Scientist: How does a helical binder grip a site made mostly of loops, where greasy side chains lie among acidic groups and exposed backbone? The target is a bacterial metal-sulfur cluster assembly factor.

Target sequence: MVDKEKVITALRDVYDPEIGVNVVDLGLIKELKIDNDNVTVDMVLTIPGCPLREYMISQVRETVESVEGVKSVTVNLLDDVWSW

Starting binder: SPNSPEGRREAEIAMVQEMIRRKERILRKLRRKLAEVENSPDAGSREGRYKMRMLREFIRALLVRIRRLRRRLARLQA

A model of the two together, with the target as the first chain:
């Protein structure tokens, strides 16, 4: 059983390269869905067109994949404007 | 010439300037949001005080990064 709080805790180790604050505190993680061993992360970036977009997606995916019990991760980058 | 060490330095200057401009855009958004919270009817509430504290922390972190980039830029232009 994948533990949602462990996923959130792991994501606090992923930092936004523009501001240097973790993605959870910045409110970049908009939704976290857990379906058995499958985790879906809906997120936004601090600015559209960030040149590190693919890097950020990769860091989020890899970090969540490392959490106990996780078998697959889907990261959706939303078109929504970052609003904190 | 564009392939010289001087040309590569000029390219690095342009890159750093763009990094600063991106961060300055974010800073303006954060400052606008902070002002909105400060002027809201909820500014004195527990939630309002929390929001202002977090926004100030984000601004502080961003300013550190901008200052580092500005120092790098100054060295490149010296």
């Amino acid at each position: 059983m994948v533990d949602k709080e462990k996923v959130i805790t792991a994501l606090r180790d992923v930092y936004d390269p523009e501001i240097g604050v973790n993605v959870v505190d910045l409110g970049l993680i908009k939704e976290l869905k857990i379906d058995n061993d499958n985790v879906t992360v809906d997120m936004v970036l601090t600015i559209p067109g960030c040149p590190l977009r693919e890097y950020m997606i990769s860091q989020v995916r890899e970090t969540v994949e490392s959490v106990e019990g996780v078998k697959s991760v889907t990261v959706n980058l939303l078109d929504d404007v970052w609003s904190w | 010439s564009p392939n010289s060490p001087e040309g590569r330095r000029e390219a690095e200057i342009a890159m750093v300037q763009e990094m600063i401009r991106r961060k300055e855009r974010i800073l303006r958004k954060l400052r606008r949001k902070l002002a909105e919270v400060e002027n809201s009817p909820d500014a004195g509430s527990r939630e309002g005080r929390y929001k202002m504290r977090m926004l100030r922390e984000f601004i502080r972190a961003l300013l550190v990064r901008i200052r580092r980039l500005r120092r790098r830029l100054a060295r490149l232009q010296a």

Colleague: Every structure and binding effect discussed here is calculated, not measured. The binder's first helix meets target E18, I19, I47, P51 and W82. Its second lies against the target's P17 to V21 loop, L26 and W84.

Scientist: What does the binder swap R25I do?

Colleague: R25 only grazes target I47. With the swap, predicted affinity increases. Isoleucine settles against I47, probably a better match for that nonpolar surface than a charged side chain. This becomes the template, the design that later swaps build on.

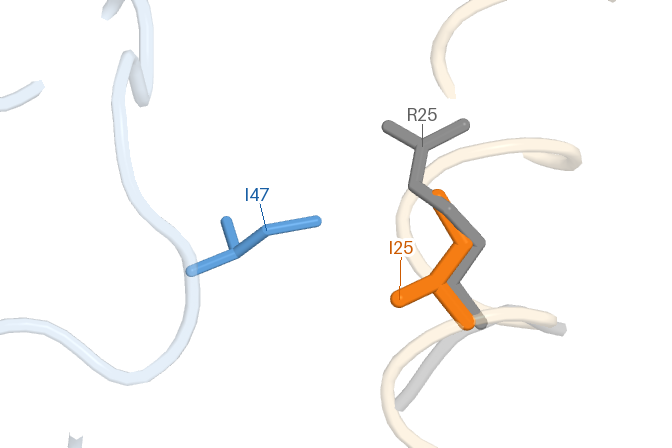
R25I beside target I47, with the old side chain gray, the new one orange and target residues blue. The close-ups each come from a single predicted structure, whose polar contacts are dashed; the description keeps to bonds found in a majority of the models.

Scientist: And K33W, further along the first helix?

Colleague: K33 brushes target W84. The variant is a better predicted binder. The broad indole ring lies against target W82, S83 and W84, likely burying surface that the slender lysine leaves open. W33 joins the template.

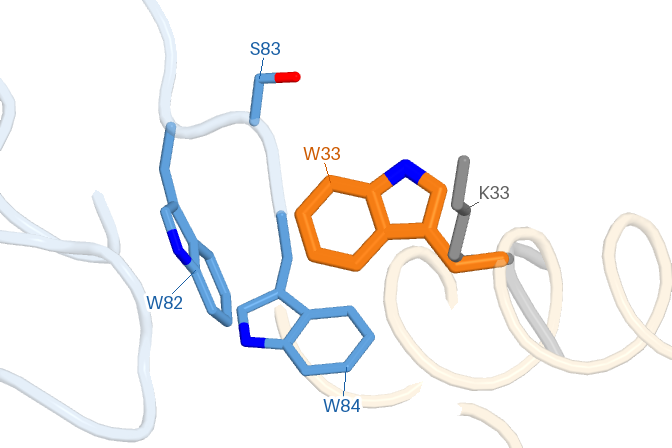
K33W with target W82, S83 and W84.

Scientist: What about L55Y in the second helix?

Colleague: L55 rests against target W84, and the modelled interaction is essentially unchanged. Tyrosine keeps that contact and hydrogen-bonds to the W84 backbone, while binder Y50 also meets W84. The new bond may merely replace one to water. L55 stays.

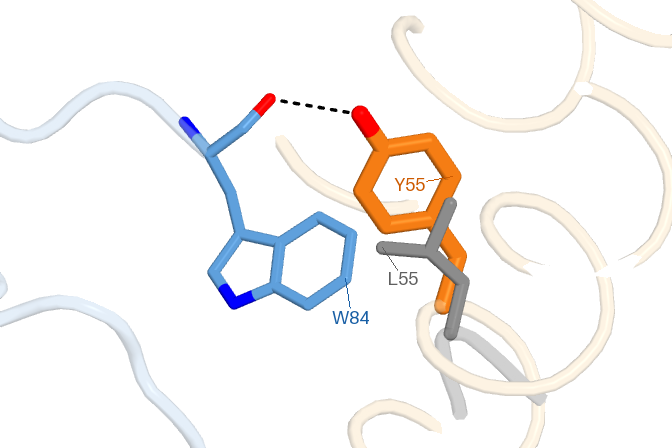
L55Y next to target W84.

Scientist: How does K23M fare?

Colleague: K23 lies along target E18 and forms a salt bridge with it. Predicted affinity decreases sharply. Methionine still touches E18 but cannot pair with its charge, which is the likely cost. Binder R65 also shifts its backbone hydrogen bonding away from target I19. The template keeps K23.

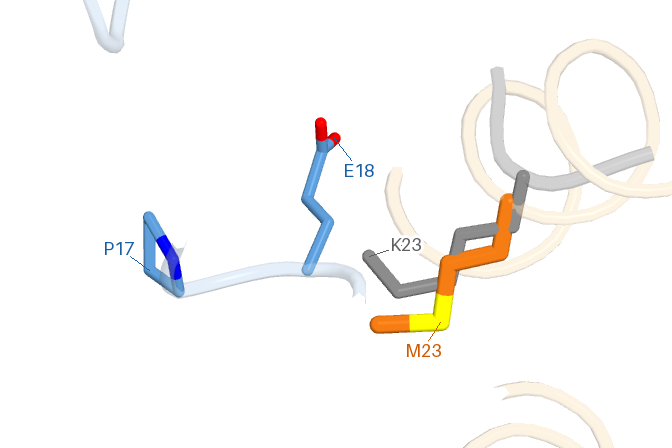
K23M near target P17 and E18.

Scientist: What happens with E38Q?

Colleague: E38, in the first helix, has no lasting contact with the target. Predicted affinity holds steady. Glutamine makes none either, so this charge seems unimportant, and the swap is not kept.

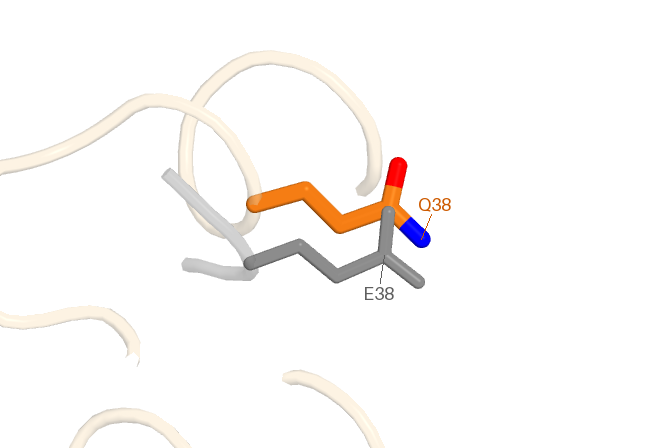
E38Q, with no target residue near enough to show.

Scientist: Take L30A/F58W together.

Colleague: L30 touches target W82, and F58 sits against target V21, L26 and W84. This is a much poorer predicted binder. Alanine loses W82, while W58 reaches it and retains the phenylalanine's partners. Lost leucine packing or a crowded larger ring could be responsible. Both swaps are dropped.

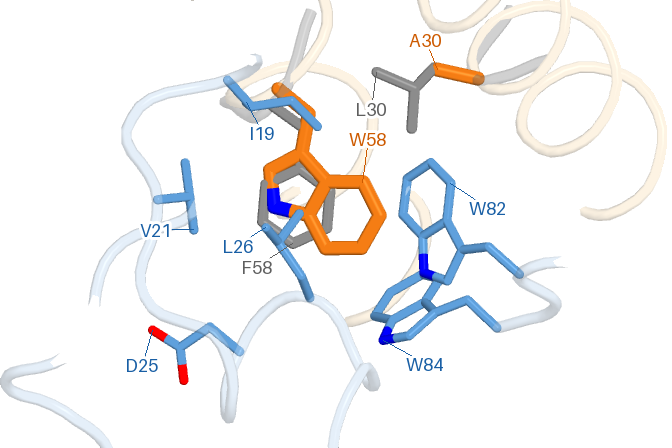
L30A/F58W among target I19, V21, D25, L26, W82 and W84.

Scientist: And K23R/W33E?

Colleague: K23 pairs with target E18, and W33 covers target W82 through W84. The modelled interaction gets weaker. Arginine preserves the salt bridge and adds hydrogen bonds to the P17 and E18 backbone, and binder K29 gains one to the W82 backbone. E33, however, only skims S83 and W84. Losing the ring is a plausible cause, though neither swap is isolated. The template stands.

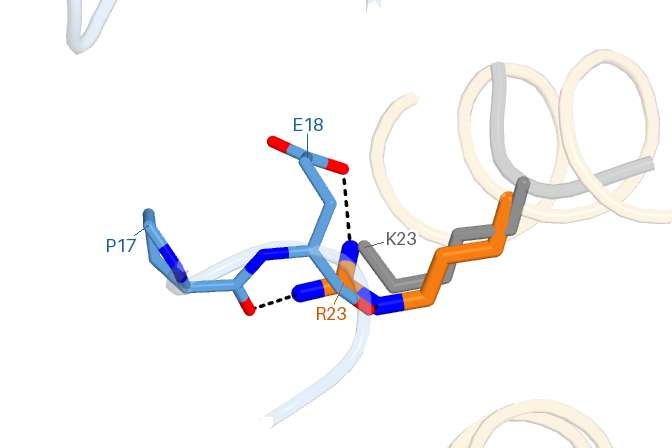
K23R, from K23R/W33E, with target P17 and E18.

Scientist: What does L62M do?

Colleague: L62, in the second helix, contacts target I19. Predicted affinity decreases steeply. Methionine touches I19 too, but binder R65 loses its hydrogen bond to that residue's backbone and gains one to P17. Perhaps the flexible, unbranched chain seats the loop less well. Leucine stays.

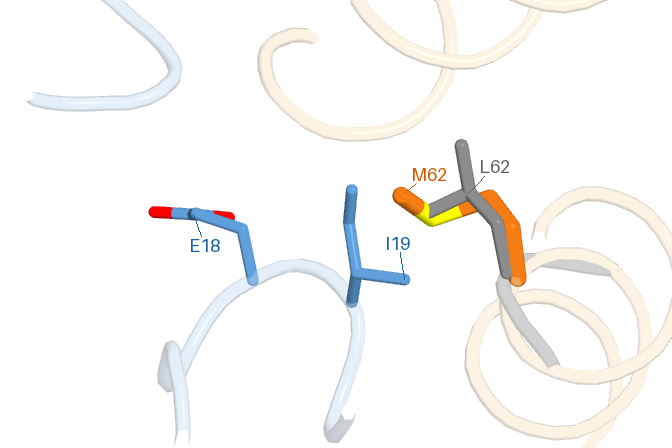
L62M beside target E18 and I19.

Scientist: How about A11R?

Colleague: A11 sits early in the first helix, clear of the target. The variant is a comparable predicted binder. Arginine finds no stable partner, so its charge apparently adds nothing, and it is left out.

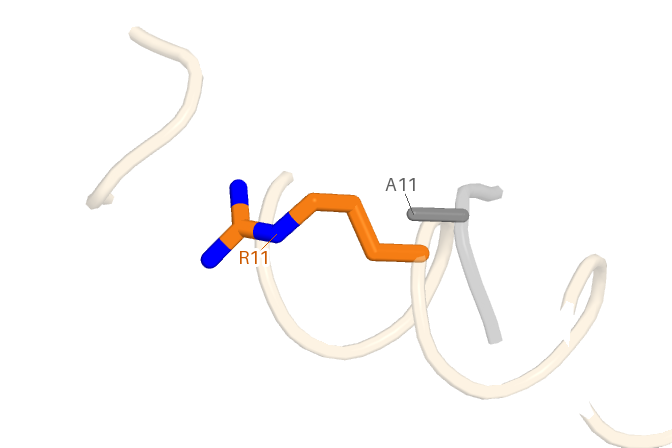
A11R, with no target residue within drawing range.

Scientist: What comes of E10Q/A61S?

Colleague: E10 is off the interface, while A61, in the second helix, lightly touches target I19 and V21. The modelled interaction stays about level. Q10 remains uninvolved, and serine hydrogen-bonds to the I19 backbone. A small hydroxyl seems to fit there without net benefit. Neither swap is kept.

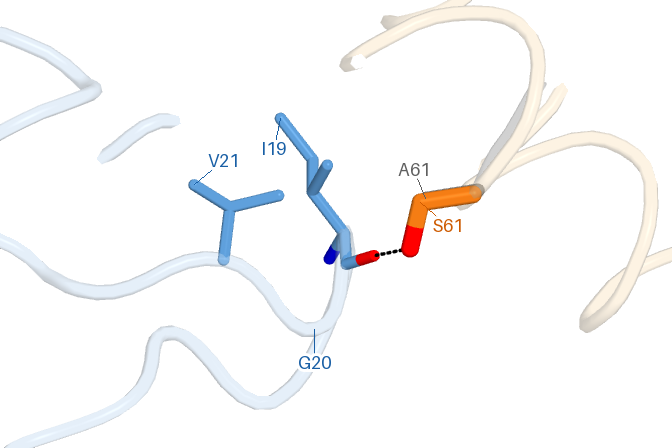
A61S, from E10Q/A61S, by target I19, G20 and V21.

Scientist: And K29W/A61V?

Colleague: K29, in the first helix, just reaches target V81 and W82, and A61 brushes I19 and V21. Together they give a far poorer predicted binder. W29 lies against target I47 and W82, while valine only grazes I19 and G20. The contacts don't explain the loss, although either larger residue could crowd the fit. Both are discarded.

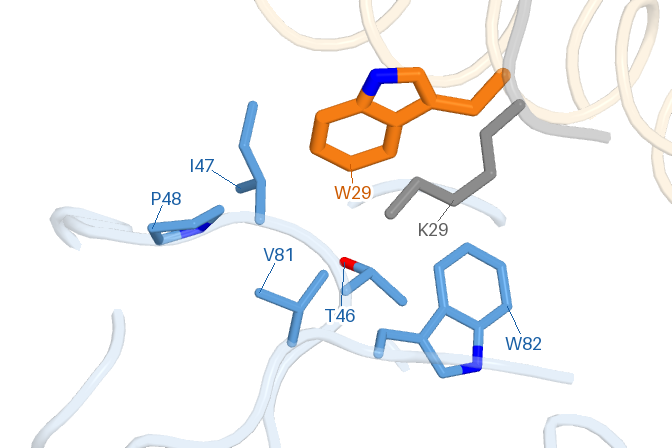
K29W, from K29W/A61V, with target T46, I47, P48, V81 and W82.

Scientist: What about E57Y/L62I?

Colleague: E57, in the second helix, has no steady partner, and L62 meets target I19. The modelled interaction gets stronger. Tyrosine now rests on target V21, and isoleucine maintains the I19 contact. Added nonpolar coverage may help, as may the different branching at 62, but the credit can't be divided. Both enter the template.

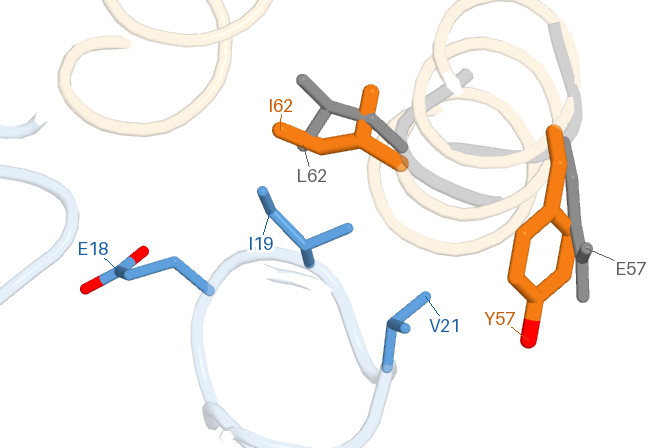
E57Y/L62I with target E18, I19 and V21.

Scientist: How does R22L/Y50M turn out?

Colleague: R22 forms a salt bridge with target E18 and lies across I47 and P51, while Y50 touches target W84. Predicted affinity decreases. Leucine retains the nonpolar contacts without the salt bridge, and methionine lets go of W84. Either loss could matter, and the template keeps R22 and Y50.

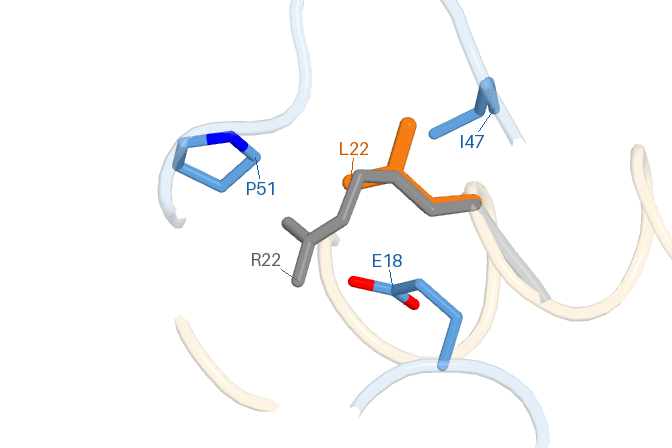
R22L, from R22L/Y50M, near target E18, I47 and P51.

Scientist: What does A61I do?

Colleague: A61 sits at the edge of target I19 and V21. The modelled interaction gets much weaker. Isoleucine presses against I19, and binder R65 loses contact with target G20 while gaining a hydrogen bond to the P17 backbone. The extra bulk probably disturbs how the helix meets the loop, so alanine stays.

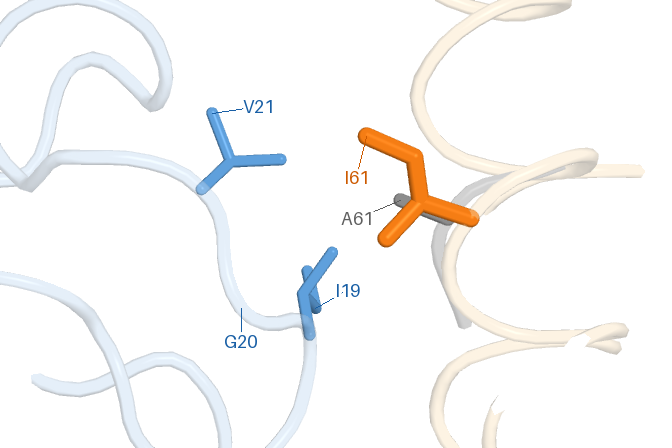
A61I against target I19, G20 and V21.

Scientist: And K29V/I62Y?

Colleague: K29 skims target T46, V81 and W82, and I62 rests on I19. The result is a much poorer predicted binder, with no reliable bound arrangement from which to read contacts. Tyrosine may be too large beside I19, but valine could also contribute. Neither is adopted.

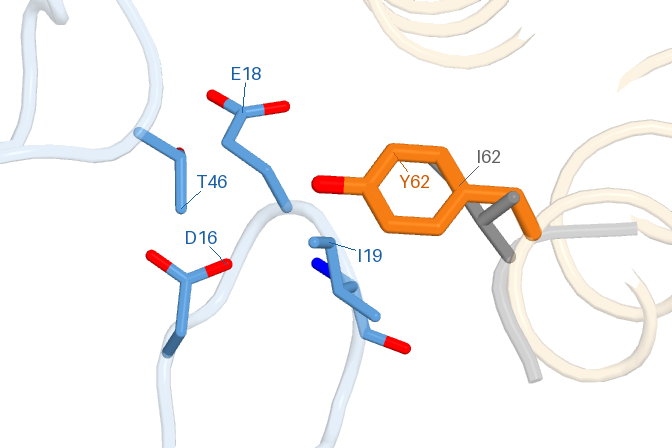
I62Y, from K29V/I62Y overlaid on the template's pose, with target D16, E18, I19 and T46.

Scientist: What happens with F58N?

Colleague: F58 nestles among target V21, D25, L26 and W84. Predicted affinity decreases greatly, and the binder's placement becomes uncertain. A small polar amide presumably cannot replace the ring in this mostly hydrophobic hollow. F58 remains.

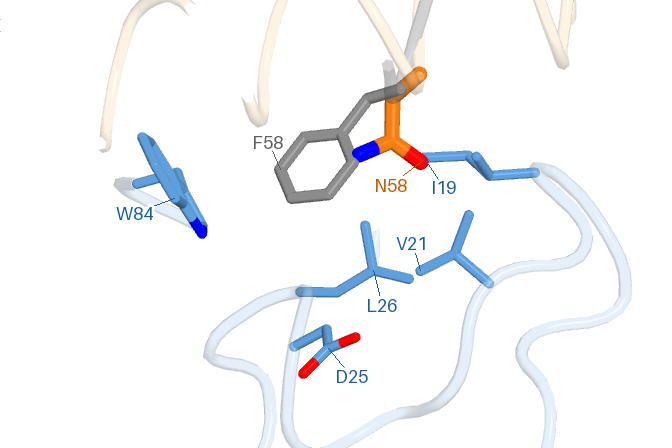
F58N, overlaid on the template's pose, amid target I19, V21, D25, L26 and W84.

Scientist: How about A61L?

Colleague: Again alanine starts in light contact with target I19 and V21. This variant is a poorer predicted binder. Leucine only brushes I19, G20 and V21, while binder I62 loses I19 and R65 loses G20. It seems to displace its neighbors without compensating, and is not kept.

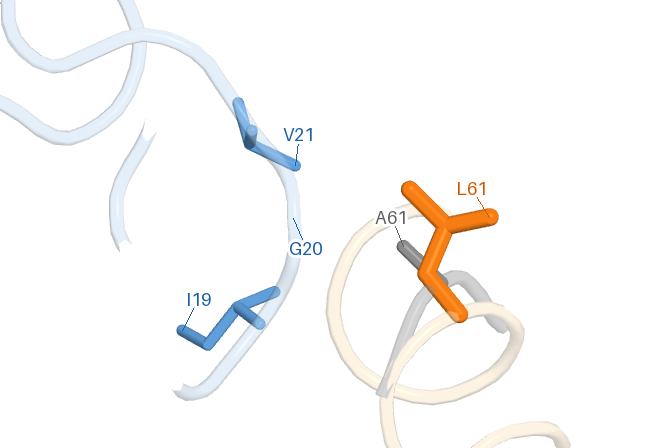
A61L alongside target I19, G20 and V21.

Scientist: What does E10Q/W33R give?

Colleague: E10 has no target partner, and W33 spans target W82, S83 and W84. Predicted affinity hardly moves. Q10 stays out of contact, while arginine lies against W84 and hydrogen-bonds to its backbone. That combination may make up for the lost ring, so 33 apparently need not be aromatic. The template is unchanged.

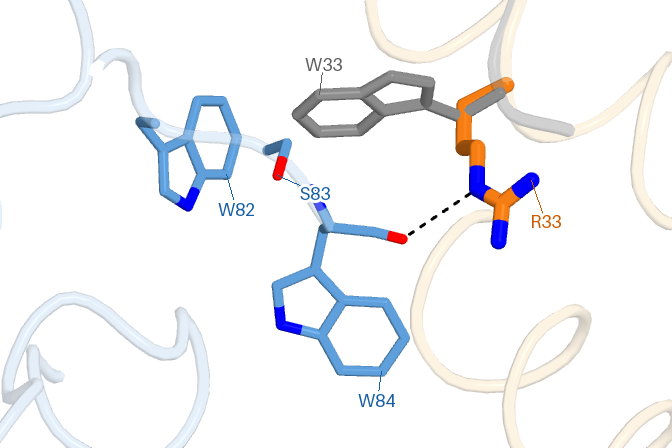
W33R, from E10Q/W33R, with target W82, S83 and W84.

Scientist: And A61G?

Colleague: The A61 methyl grazes target I19 and V21. Without it, the modelled interaction gets weaker. Glycine retains only a faint touch on I19, and its flexibility may also loosen the helix. Alanine stays.

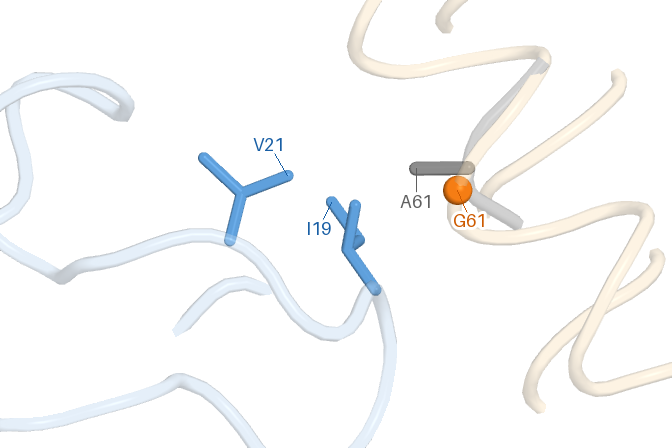
A61G near target I19 and V21.

Scientist: Which design comes out best overall?

Colleague: The one carrying R25I/K33W/E57Y/L62I. It is a far better predicted binder than the start, and its interface is modelled with confidence.

Final binder: SPNSPEGRREAEIAMVQEMIRRKEIILRKLRRWLAEVENSPDAGSREGRYKMRMLRYFIRAILVRIRRLRRRLARLQA

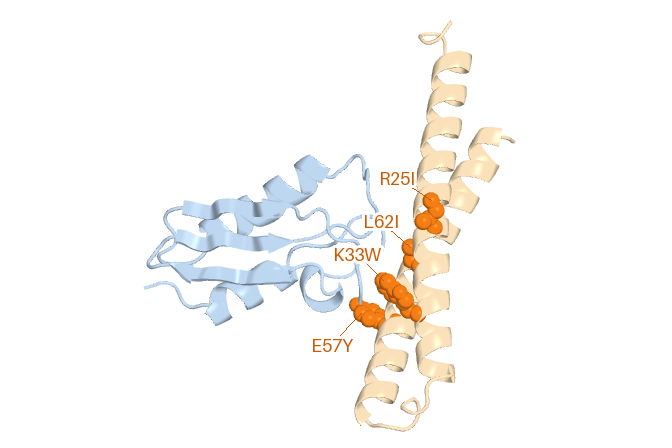
The final complex, with the target pale blue, the binder pale orange and side chains changed from the start as orange spheres.

Scientist: So what does this target want from a binder?

Colleague: The predictions favor nonpolar coverage with well-placed positive charge. Binder F58 fills the hollow by target V21, L26 and W84, with Y57 alongside on V21. Binder I25 and I26 cover target I47, and L30 meets W82. At 33, tryptophan or apparently arginine suits target W84, which binder Y50, K51, M54 and L55 also surround. Target E18 favors a positive partner at binder 23, and perhaps at 22.

The fit around target I19 appears tight. The predictions favor leucine or isoleucine at binder 62, alanine or possibly serine at 61, and R65 bonded to the loop's backbone. They argue against bulk or glycine at 61, methionine at 23 or 62, and a small polar residue at 58. Changing charges away from the interface offers little, and an extra hydrogen bond does not by itself mean higher predicted affinity.